Residue replacements in a minibinder against a probable molybdenum cofactor guanylyltransferase

The target was a probable molybdenum cofactor guanylyltransferase from Nitrospirota, or possibly one domain of it.

Target sequence: MDALILAGGENTRFLFHKGLAEIHGKRIIEITLDMLRKYFNKVWISTNSPEKYFYLGLPMIGDIVNVRGPLTGIFSVLACTGVPEIFVTACDMPFISADVVQLIKKNYRGQDAVIPVFNGNPQPLLGIYSSTVRDVIEERILFKTRAMRDLLNDIDVYYLPEQEVLNVDPEGKSFININTREDLKQVTGG

Starting binder: MTDKEFILNIPRKFKDKARQILIEVKGNWVVLMIELKAGGSFPVAFKFEEEEKKEVVEENKKI

Co-folded model of the target and the binder:
């Protein structure tokens, strides 16, 4: 199984690029990558700015259509690689647990997606998407709403129950997003 | 360059939408800029794999 890091450019306003912000001298995307490399054959980067990520040595694919957002990143990689499924991560989640990754992988049985639940909400930017969702994603990009939650309503999702997630990640560290300077200060102590 | 392949799958509905592909080699990177007939472009970038090589080829190619 391959993995995908969504490194889209919409986050440039605050943290220059979220994946390039540092926690204790290490970039968020590097923290995520170091974990993913242990469990996946190949890691892809979804980006329209490959020059920023050359140092990572990973294959990169930009948006195959001129519509921005995480749906387009997932669509572009599924369309261009021909992989049967892909494990998707956002680049702003530096504390993804190896046990959560393995739990998600263990529950993939050929569904359209496997998506964990945390704080009562599906977490669509940490999970598995089958290549079977490609045409549904394309239709939403072109003709419908682009919200990840609306995609999940159109496909066969196995929702990984929150109690199973908390059994392996009691603090929910996997679902911490770093979006603002305040978020970064809270995890660095200061 | 080795005999390694990178296979780029473009869905059939997009196959005839590419106007041209610009290829640039930067060190051990290949960068494709795929230009679309309808306007716009998207990048694909990948690194040459060297993990299986046994010896370094030092022959220079001119031209």
């Amino acid at each position: 199984m391959d993995a995908l890091i969504l490194a889209g450019g919409e986050n440039t306003r605050f943290l220059f690029h979220k994946g390039l912000a540092e926690i204790h001298g290490k970039r968020i995307i590097e923290i995520t990558l170091d974990m993913l490399r242990k469990y996946f054959n190949k890691v892809w980067i979804s980006t329209n700015s490959p020059e920023k990520y050359f140092y990572l040595g990973l294959p990169m694919i930009g948006d195959i259509v001129n519509v921005r957002g995480p749906l387009t990143g997932i669509f572009s990689v599924l369309a261009c690689t021909g992989v049967p499924e892909i494990f998707v991560t956002a680049c702003d989640m530096p504390f993804i647990s190896a046990d959560v990754v393995q739990l998600i992988k263990k529950n993939y049985r050929g569904q359209d997606a496997v998506i964990p639940v945390f704080n009562g909400n599906p977490q669509p930017l940490l999970g598995i998407y089958s290549s079977t969702v490609r045409d549904v994603i394309e239709e939403r990009i072109l003709f419908k709403t682009r919200a990840m939650r609306d995609l999940l309503n159109d496909i066969d999702v196995y929702y990984l129950p929150e109690q199973e997630v908390l059994n392996v990640d009691p603090e929910g560290k996997s679902f911490i997003n770093i979006n603002t300077r305040e978020d970064l200060k809270q995890v660095t102590g200061g | 360059m080795t005999d390694k392949e990178f296979i780029l799958n473009i869905p059939r509905k997009f196959k005839d939408k590419a106007r041209q592909i610009l290829i640039e080699v930067k060190g051990n990177w290949v960068v494709l800029m795929i230009e679309l007939k309808a306007g716009g472009s998207f990048p694909v970038a990948f690194k040459f794999e060297e993990e299986e090589k046994k010896e370094v080829v030092e022959e220079n190619k001119k031209i």

All structures and binding outcomes here were predicted by computer, and none was measured.

Candidate 1 carried Phe6→His + Ala45→Leu, in the binder's first helix and third strand. The starting design, as incumbent, had no reliable placement on the target, so neither old residue had assignable contacts. Predicted binding worsened. The candidate could not be placed either, and the cost of a more polar ring could not be separated from that of a bulkier strand residue.

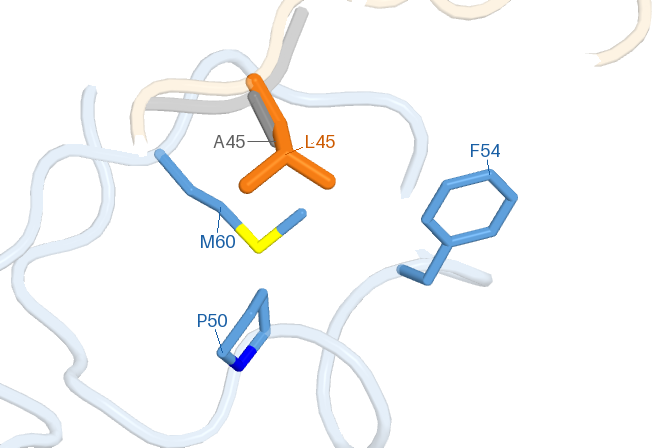
Ala45→Leu near target Pro50, Phe54 and Met60, with the old side chain in gray, the new one in orange and target residues in blue. These views use one predicted model apiece and draw its polar contacts as dashes; the description keeps to bonds found in a majority of the models.

Candidate 2 combined Leu36→Met + Ala45→Ser, in the second and third strands, where no partners were established. With this pair, predicted affinity fell. Methionine added flexibility and serine a hydroxyl, but the binding position remained uncertain and neither could be singled out.

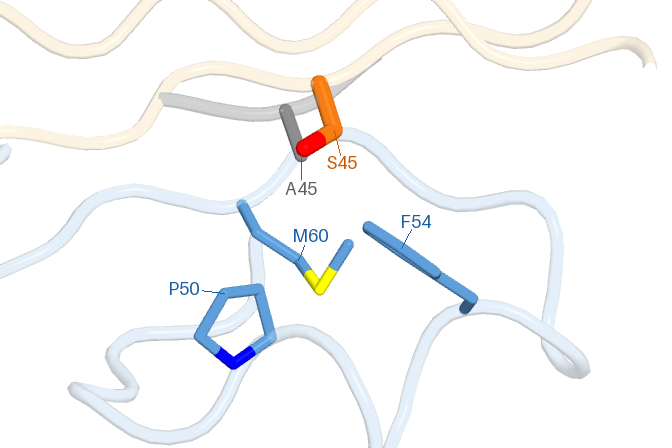
Ala45→Ser near target Pro50, Phe54 and Met60.

Candidate 3 was Lys47→Arg, at a third-strand residue with no known target contact. The computed strength of binding stayed about level. The replacement kept a long, positively charged side chain and left the docking unresolved.

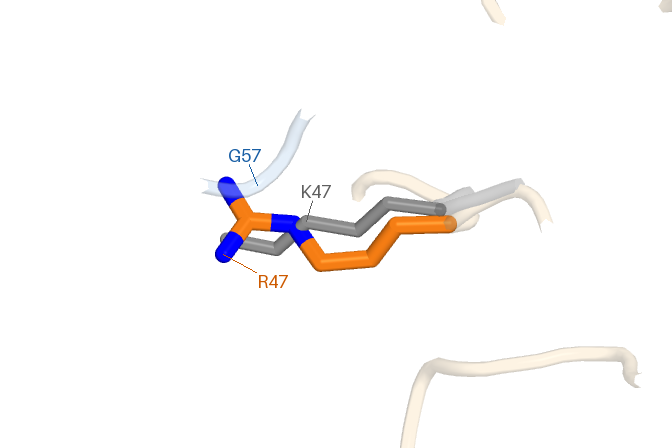
Lys47→Arg near target Gly57.

Candidate 4 made the same exchange in the first helix, Lys13→Arg, again without assignable contacts. Predicted binding was about as strong as the incumbent's. Arginine offers more hydrogen-bond donors, but no trustworthy arrangement emerged to show them in use.

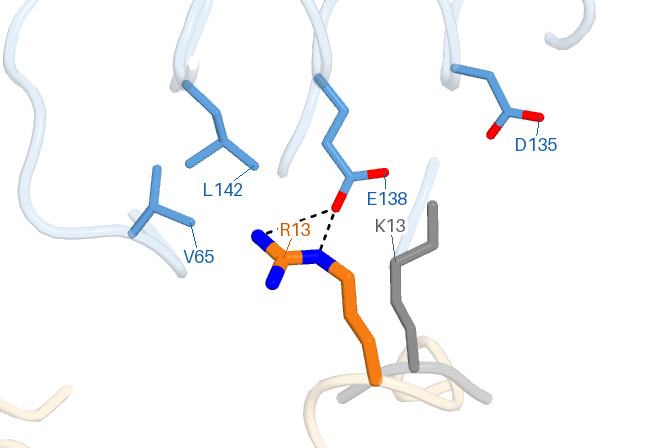
Lys13→Arg with target Val65, Asp135, Glu138 and Leu142.

Candidate 5 was Glu24→Leu, in the first strand, where the glutamate had no identified partner. In a word, the prediction was worse. An acidic side chain had become hydrophobic, but with no dependable complex the contacts offered no explanation.

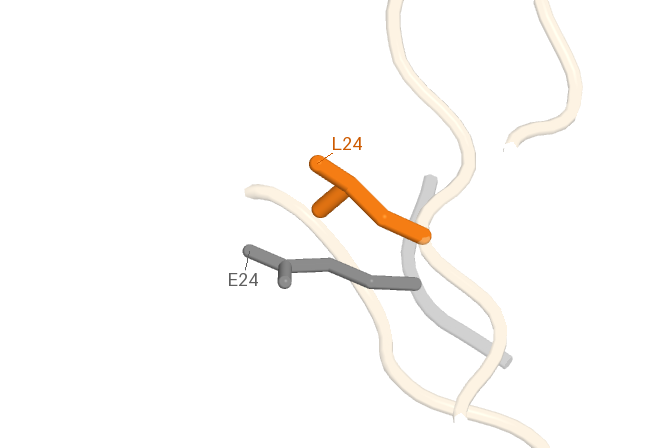
Glu24→Leu, with no target residue close enough to draw.

Candidate 6 tested Pro43→Tyr in the third strand, where the proline's contacts were undetermined. Predicted binding held. Swapping a small, rigid ring for a large aromatic one did not settle the binder on the target, so the result said little about what this position preferred.

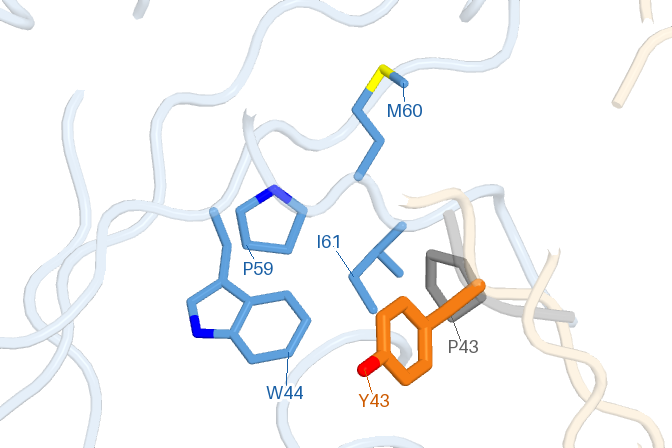
Pro43→Tyr with target Trp44, Pro59, Met60 and Ile61, the old binder superimposed on the new pose.

Candidate 7 joined Val31→Phe + Leu36→Phe, at second-strand residues without established partners. With these replacements, modelled affinity dropped, and the placement stayed doubtful. The added rings may have crowded the small fold, though either could have been responsible.

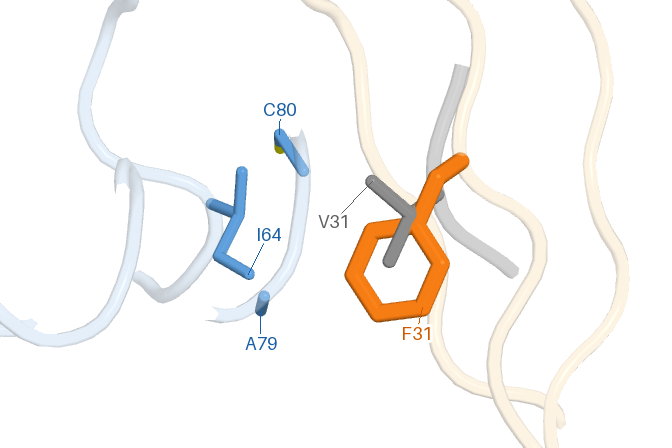
Val31→Phe with target Ile64, Ala79 and Cys80, the old binder superimposed on the new pose.

Candidate 8 was Ile7→Val, at a first-helix residue with no assignable contact. The predicted strength of binding was largely unchanged. Valine kept the branched, hydrophobic character with one carbon fewer, and the complex remained ill defined.

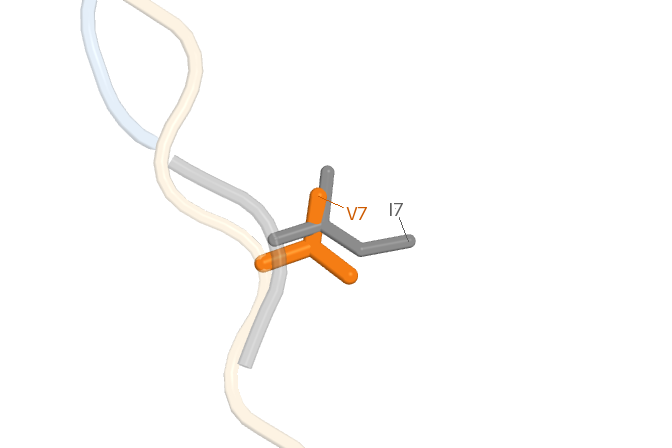
Ile7→Val, with no target residue within drawing range.

Candidate 9 introduced Phe42→Leu in the third strand, where the ring's partners were unknown. Computed binding was weaker than the incumbent's. Losing a broad aromatic face might have reduced packing, but there was no reliable structure to confirm it.

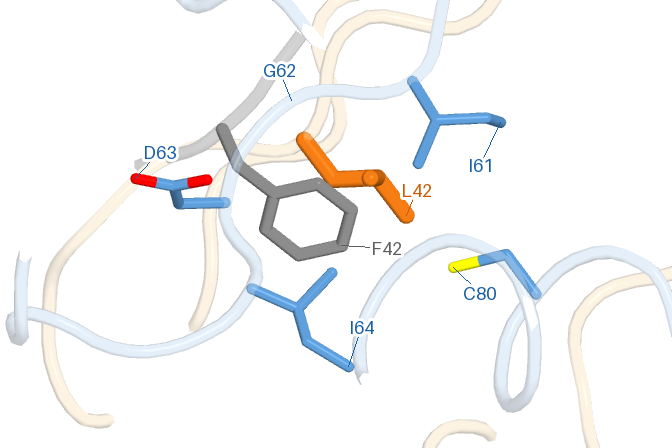
Phe42→Leu near target Ile61, Gly62, Asp63, Ile64 and Cys80.

Candidate 10 was Trp29→Ile, in the second strand, also with no contacts to go on. The predicted verdict was worse. Isoleucine covers far less surface than tryptophan, a plausible but unverified cause, since this candidate too lacked a credible position. The starting design remained the incumbent.

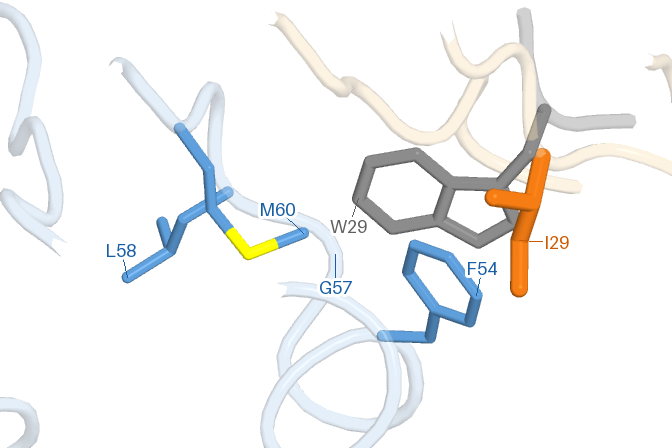
Trp29→Ile near target Phe54, Gly57, Leu58 and Met60.

Candidate 11 tested Ile10→Leu in the first helix, where the isoleucine had no assignable partner. Predicted binding improved greatly. The binder now took a well-defined position, with Leu10 resting against Cys80 in a target helix. Leucine generally suits helices better than isoleucine and may have helped this one settle in this particular sequence, though that contact alone hardly explained so large a change. The candidate became the incumbent.

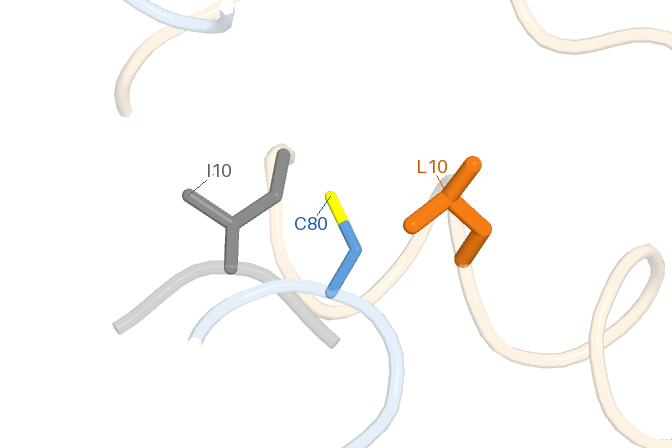
Ile10→Leu beside target Cys80, the old binder superimposed on the new pose.

Candidate 12 added Met1→Tyr at the binder's N-terminus, where the methionine made no persistent contact with the target. With this replacement, predicted affinity fell sharply, and the defined placement was lost. The contacts did not explain this, though it suggested that the modelled docking was fragile.

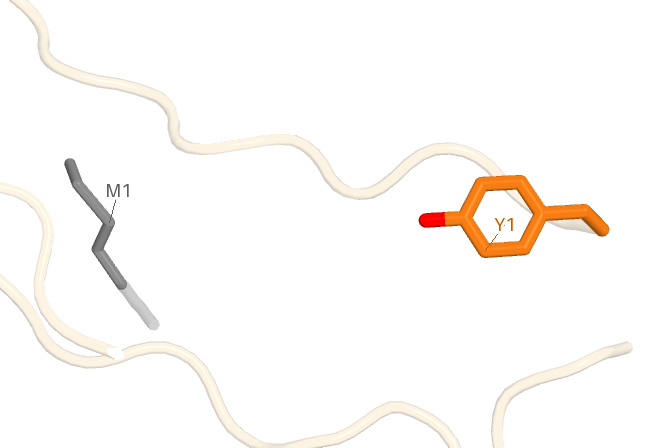
Met1→Tyr, the variant superimposed on the earlier design's pose, with no target residue close enough to draw.

Candidate 13 was Asn60→Leu, in the binder's second helix, where the asparagine had no lasting target contact. The predicted strength of binding grew substantially. Leu60 did not engage the target either, so any explanation had to be indirect. Leucine favors helices much more than asparagine does and may have steadied the fold. This candidate became the incumbent, carrying Leu10 and Leu60.

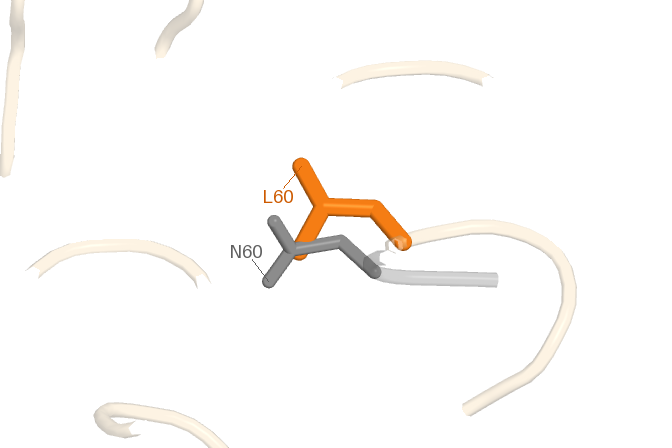
Asn60→Leu, with no target residue within drawing range.

Candidate 14 was Ala45→Thr, in the third strand. The alanine lay against target Met60 and shared a backbone-to-backbone hydrogen bond with it. Predicted binding was weaker than the incumbent's. Thr45 kept both interactions and also reached target Pro50 and Phe54, so touching more of the target did not help. A branched side chain bearing a hydroxyl probably fitted this nonpolar patch less well than a methyl group. The earlier leucine and serine results were compatible with that reading, although each involved a second replacement.

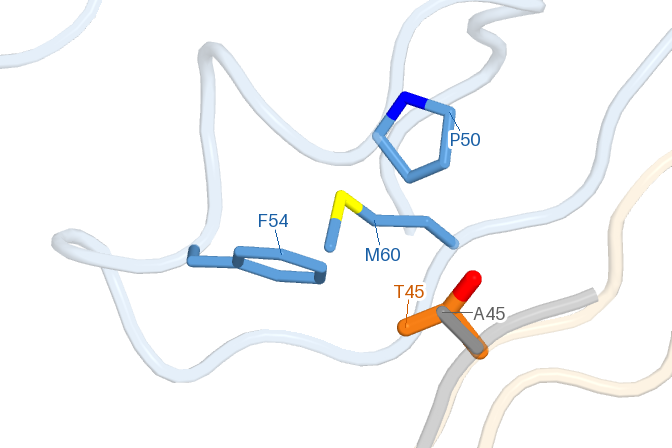
Ala45→Thr among target Pro50, Phe54 and Met60.

Candidate 15 combined Ala45→Lys + Phe46→Met. Binder Ala45 made the contacts with target Met60 just described, while binder Phe46 lay against target Trp44 and Pro59. The prediction was much worse, and the binder no longer docked convincingly. A long, charged side chain at the nonpolar patch and the loss of a ring beside the target's tryptophan were both plausible causes, but their shares could not be separated.

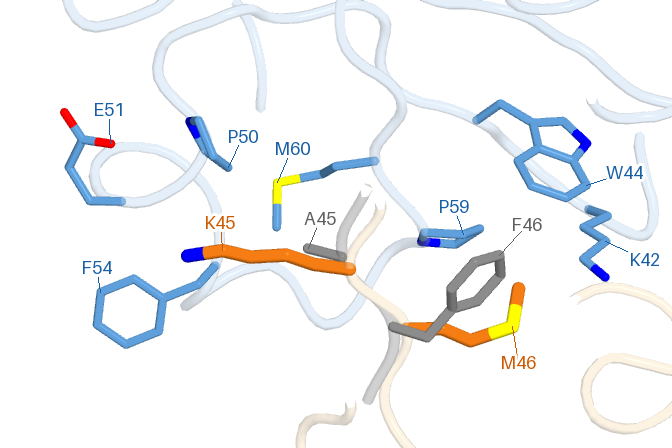
Ala45→Lys + Phe46→Met with nearby target residues including Trp44, Pro50, Phe54, Pro59 and Met60.

Candidate 16 carried Phe6→Trp + Lys13→Glu, both in the first helix. Phe6 nestled against target Trp44, Cys80 and Thr81, and Lys13 hydrogen-bonded to the backbone of target Ala79 and Cys80. Predicted binding worsened. Trp6 kept Trp44 and Thr81 but lost Cys80, while Glu13 only grazed Ala79. Lysine can donate hydrogen bonds to backbone carbonyls, as can the arginine tolerated earlier, whereas charged glutamate cannot. That loss may have mattered, as may the fit of the larger ring, but neither was tested alone.

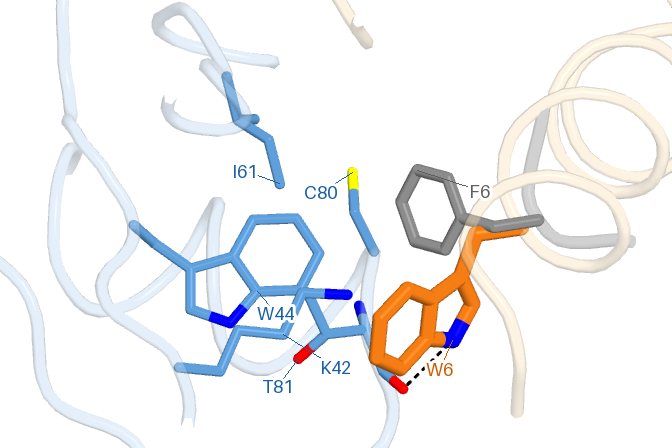
Phe6→Trp with target Lys42, Trp44, Ile61, Cys80 and Thr81.

Candidate 17 was Pro43→Asn, in the third strand. The proline sat against target Asn48, Pro50 and Gly62, and its backbone hydrogen-bonded to that of Gly62. With asparagine, predicted affinity fell. The hydrogen bond and the Pro50 contact survived, but packing against Asn48 and Gly62 disappeared. A small polar amide probably filled this spot less well than a ring. Tyrosine had been neutral here, though only in a binder with no settled position.

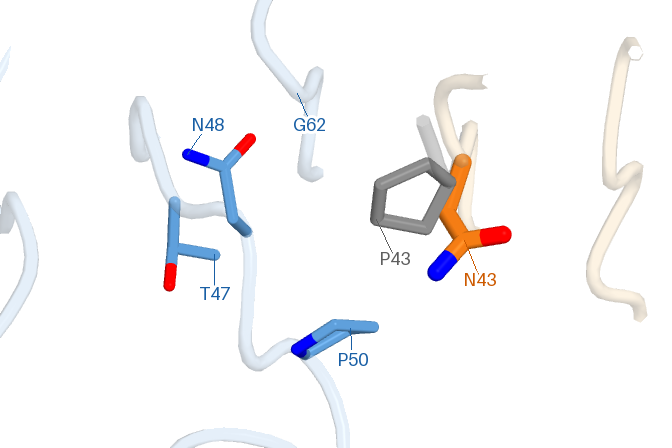
Pro43→Asn with target Thr47, Asn48, Pro50 and Gly62.

Candidate 18 paired Leu10→Ile + Ile23→Thr, in the first helix and first strand. In the incumbent, Leu10 only brushed target Cys80, and Ile23 had no stable target contact. The predicted strength of binding grew. Neither new residue touched the target consistently, and binder Lys13 lost its hydrogen bond to the Cys80 backbone, so the contacts did not account for the gain. Neither replacement could be credited alone, but Leu10 was evidently dispensable in this background. The candidate became the incumbent.

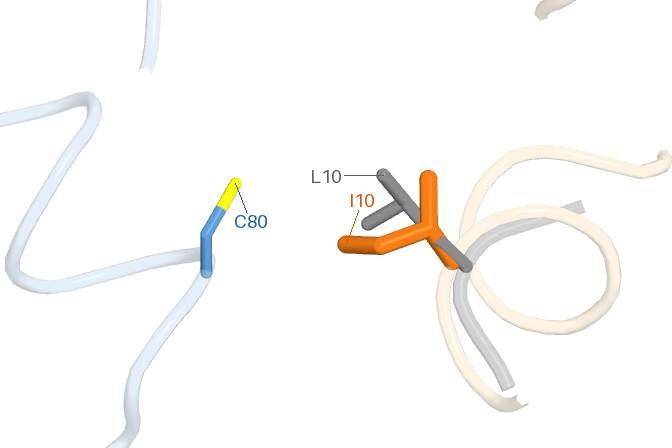
Leu10→Ile near target Cys80.

Candidate 18 was the best design overall, with a confidently modelled interface and far stronger predicted binding than the start. Because position 10 had reverted, it differed from the start only by Ile23→Thr + Asn60→Leu.

Final binder: MTDKEFILNIPRKFKDKARQILTEVKGNWVVLMIELKAGGSFPVAFKFEEEEKKEVVEELKKI

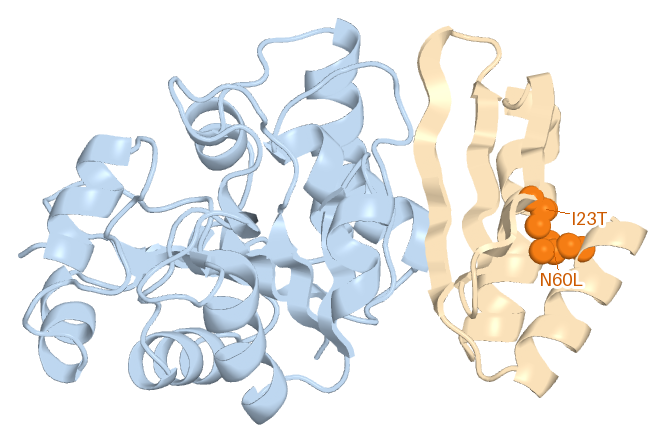
The whole final complex, with the target in pale blue, the binder in pale orange and the side chains that differ from the start as orange spheres.

The predictions favored a binder whose third strand ran along the target's loop, with backbone hydrogen bonds from binder Pro43 to target Gly62 and from binder Ala45 to target Met60. Position 43 was well served by proline and position 45 by a small, nonpolar side chain. Aromatic rings flanked them, with binder Phe42 on target Gly62, Asp63 and Ile64, and binder Phe46 on target Trp44 and Pro59. Binder Trp29 covered target Phe54, Gly57, Leu58 and Met60, with binder Lys26 and Val31 also meeting Phe54.

The first helix supplied the rest of the modelled interface. Binder Phe6 lay on target Trp44, Ile61, Cys80 and Thr81, and binder Phe14 on target Ile64 and Cys80. Binder Lys13 provided a hydrogen-bond donor for the target's Ala79 backbone and leaned on Cys80, while acidic binder Asp3 formed a salt bridge with target Lys42. The roles of binder positions 3, 14 and 26 rested on the structure alone, as they were never varied.

The clearest things to avoid, by these predictions, were threonine at binder position 45, asparagine at 43 and tyrosine at 1. Weaker evidence, from paired replacements or uncertain complexes, argued against shrinking the aromatics at 29, 42 and 46, altering Phe6, or putting an acid at 13. Beyond that, the predictions favored preserving the contact surface and attending to the supporting fold, where a helix-friendly leucine at binder position 60 brought a large computed gain without steady contact with the target.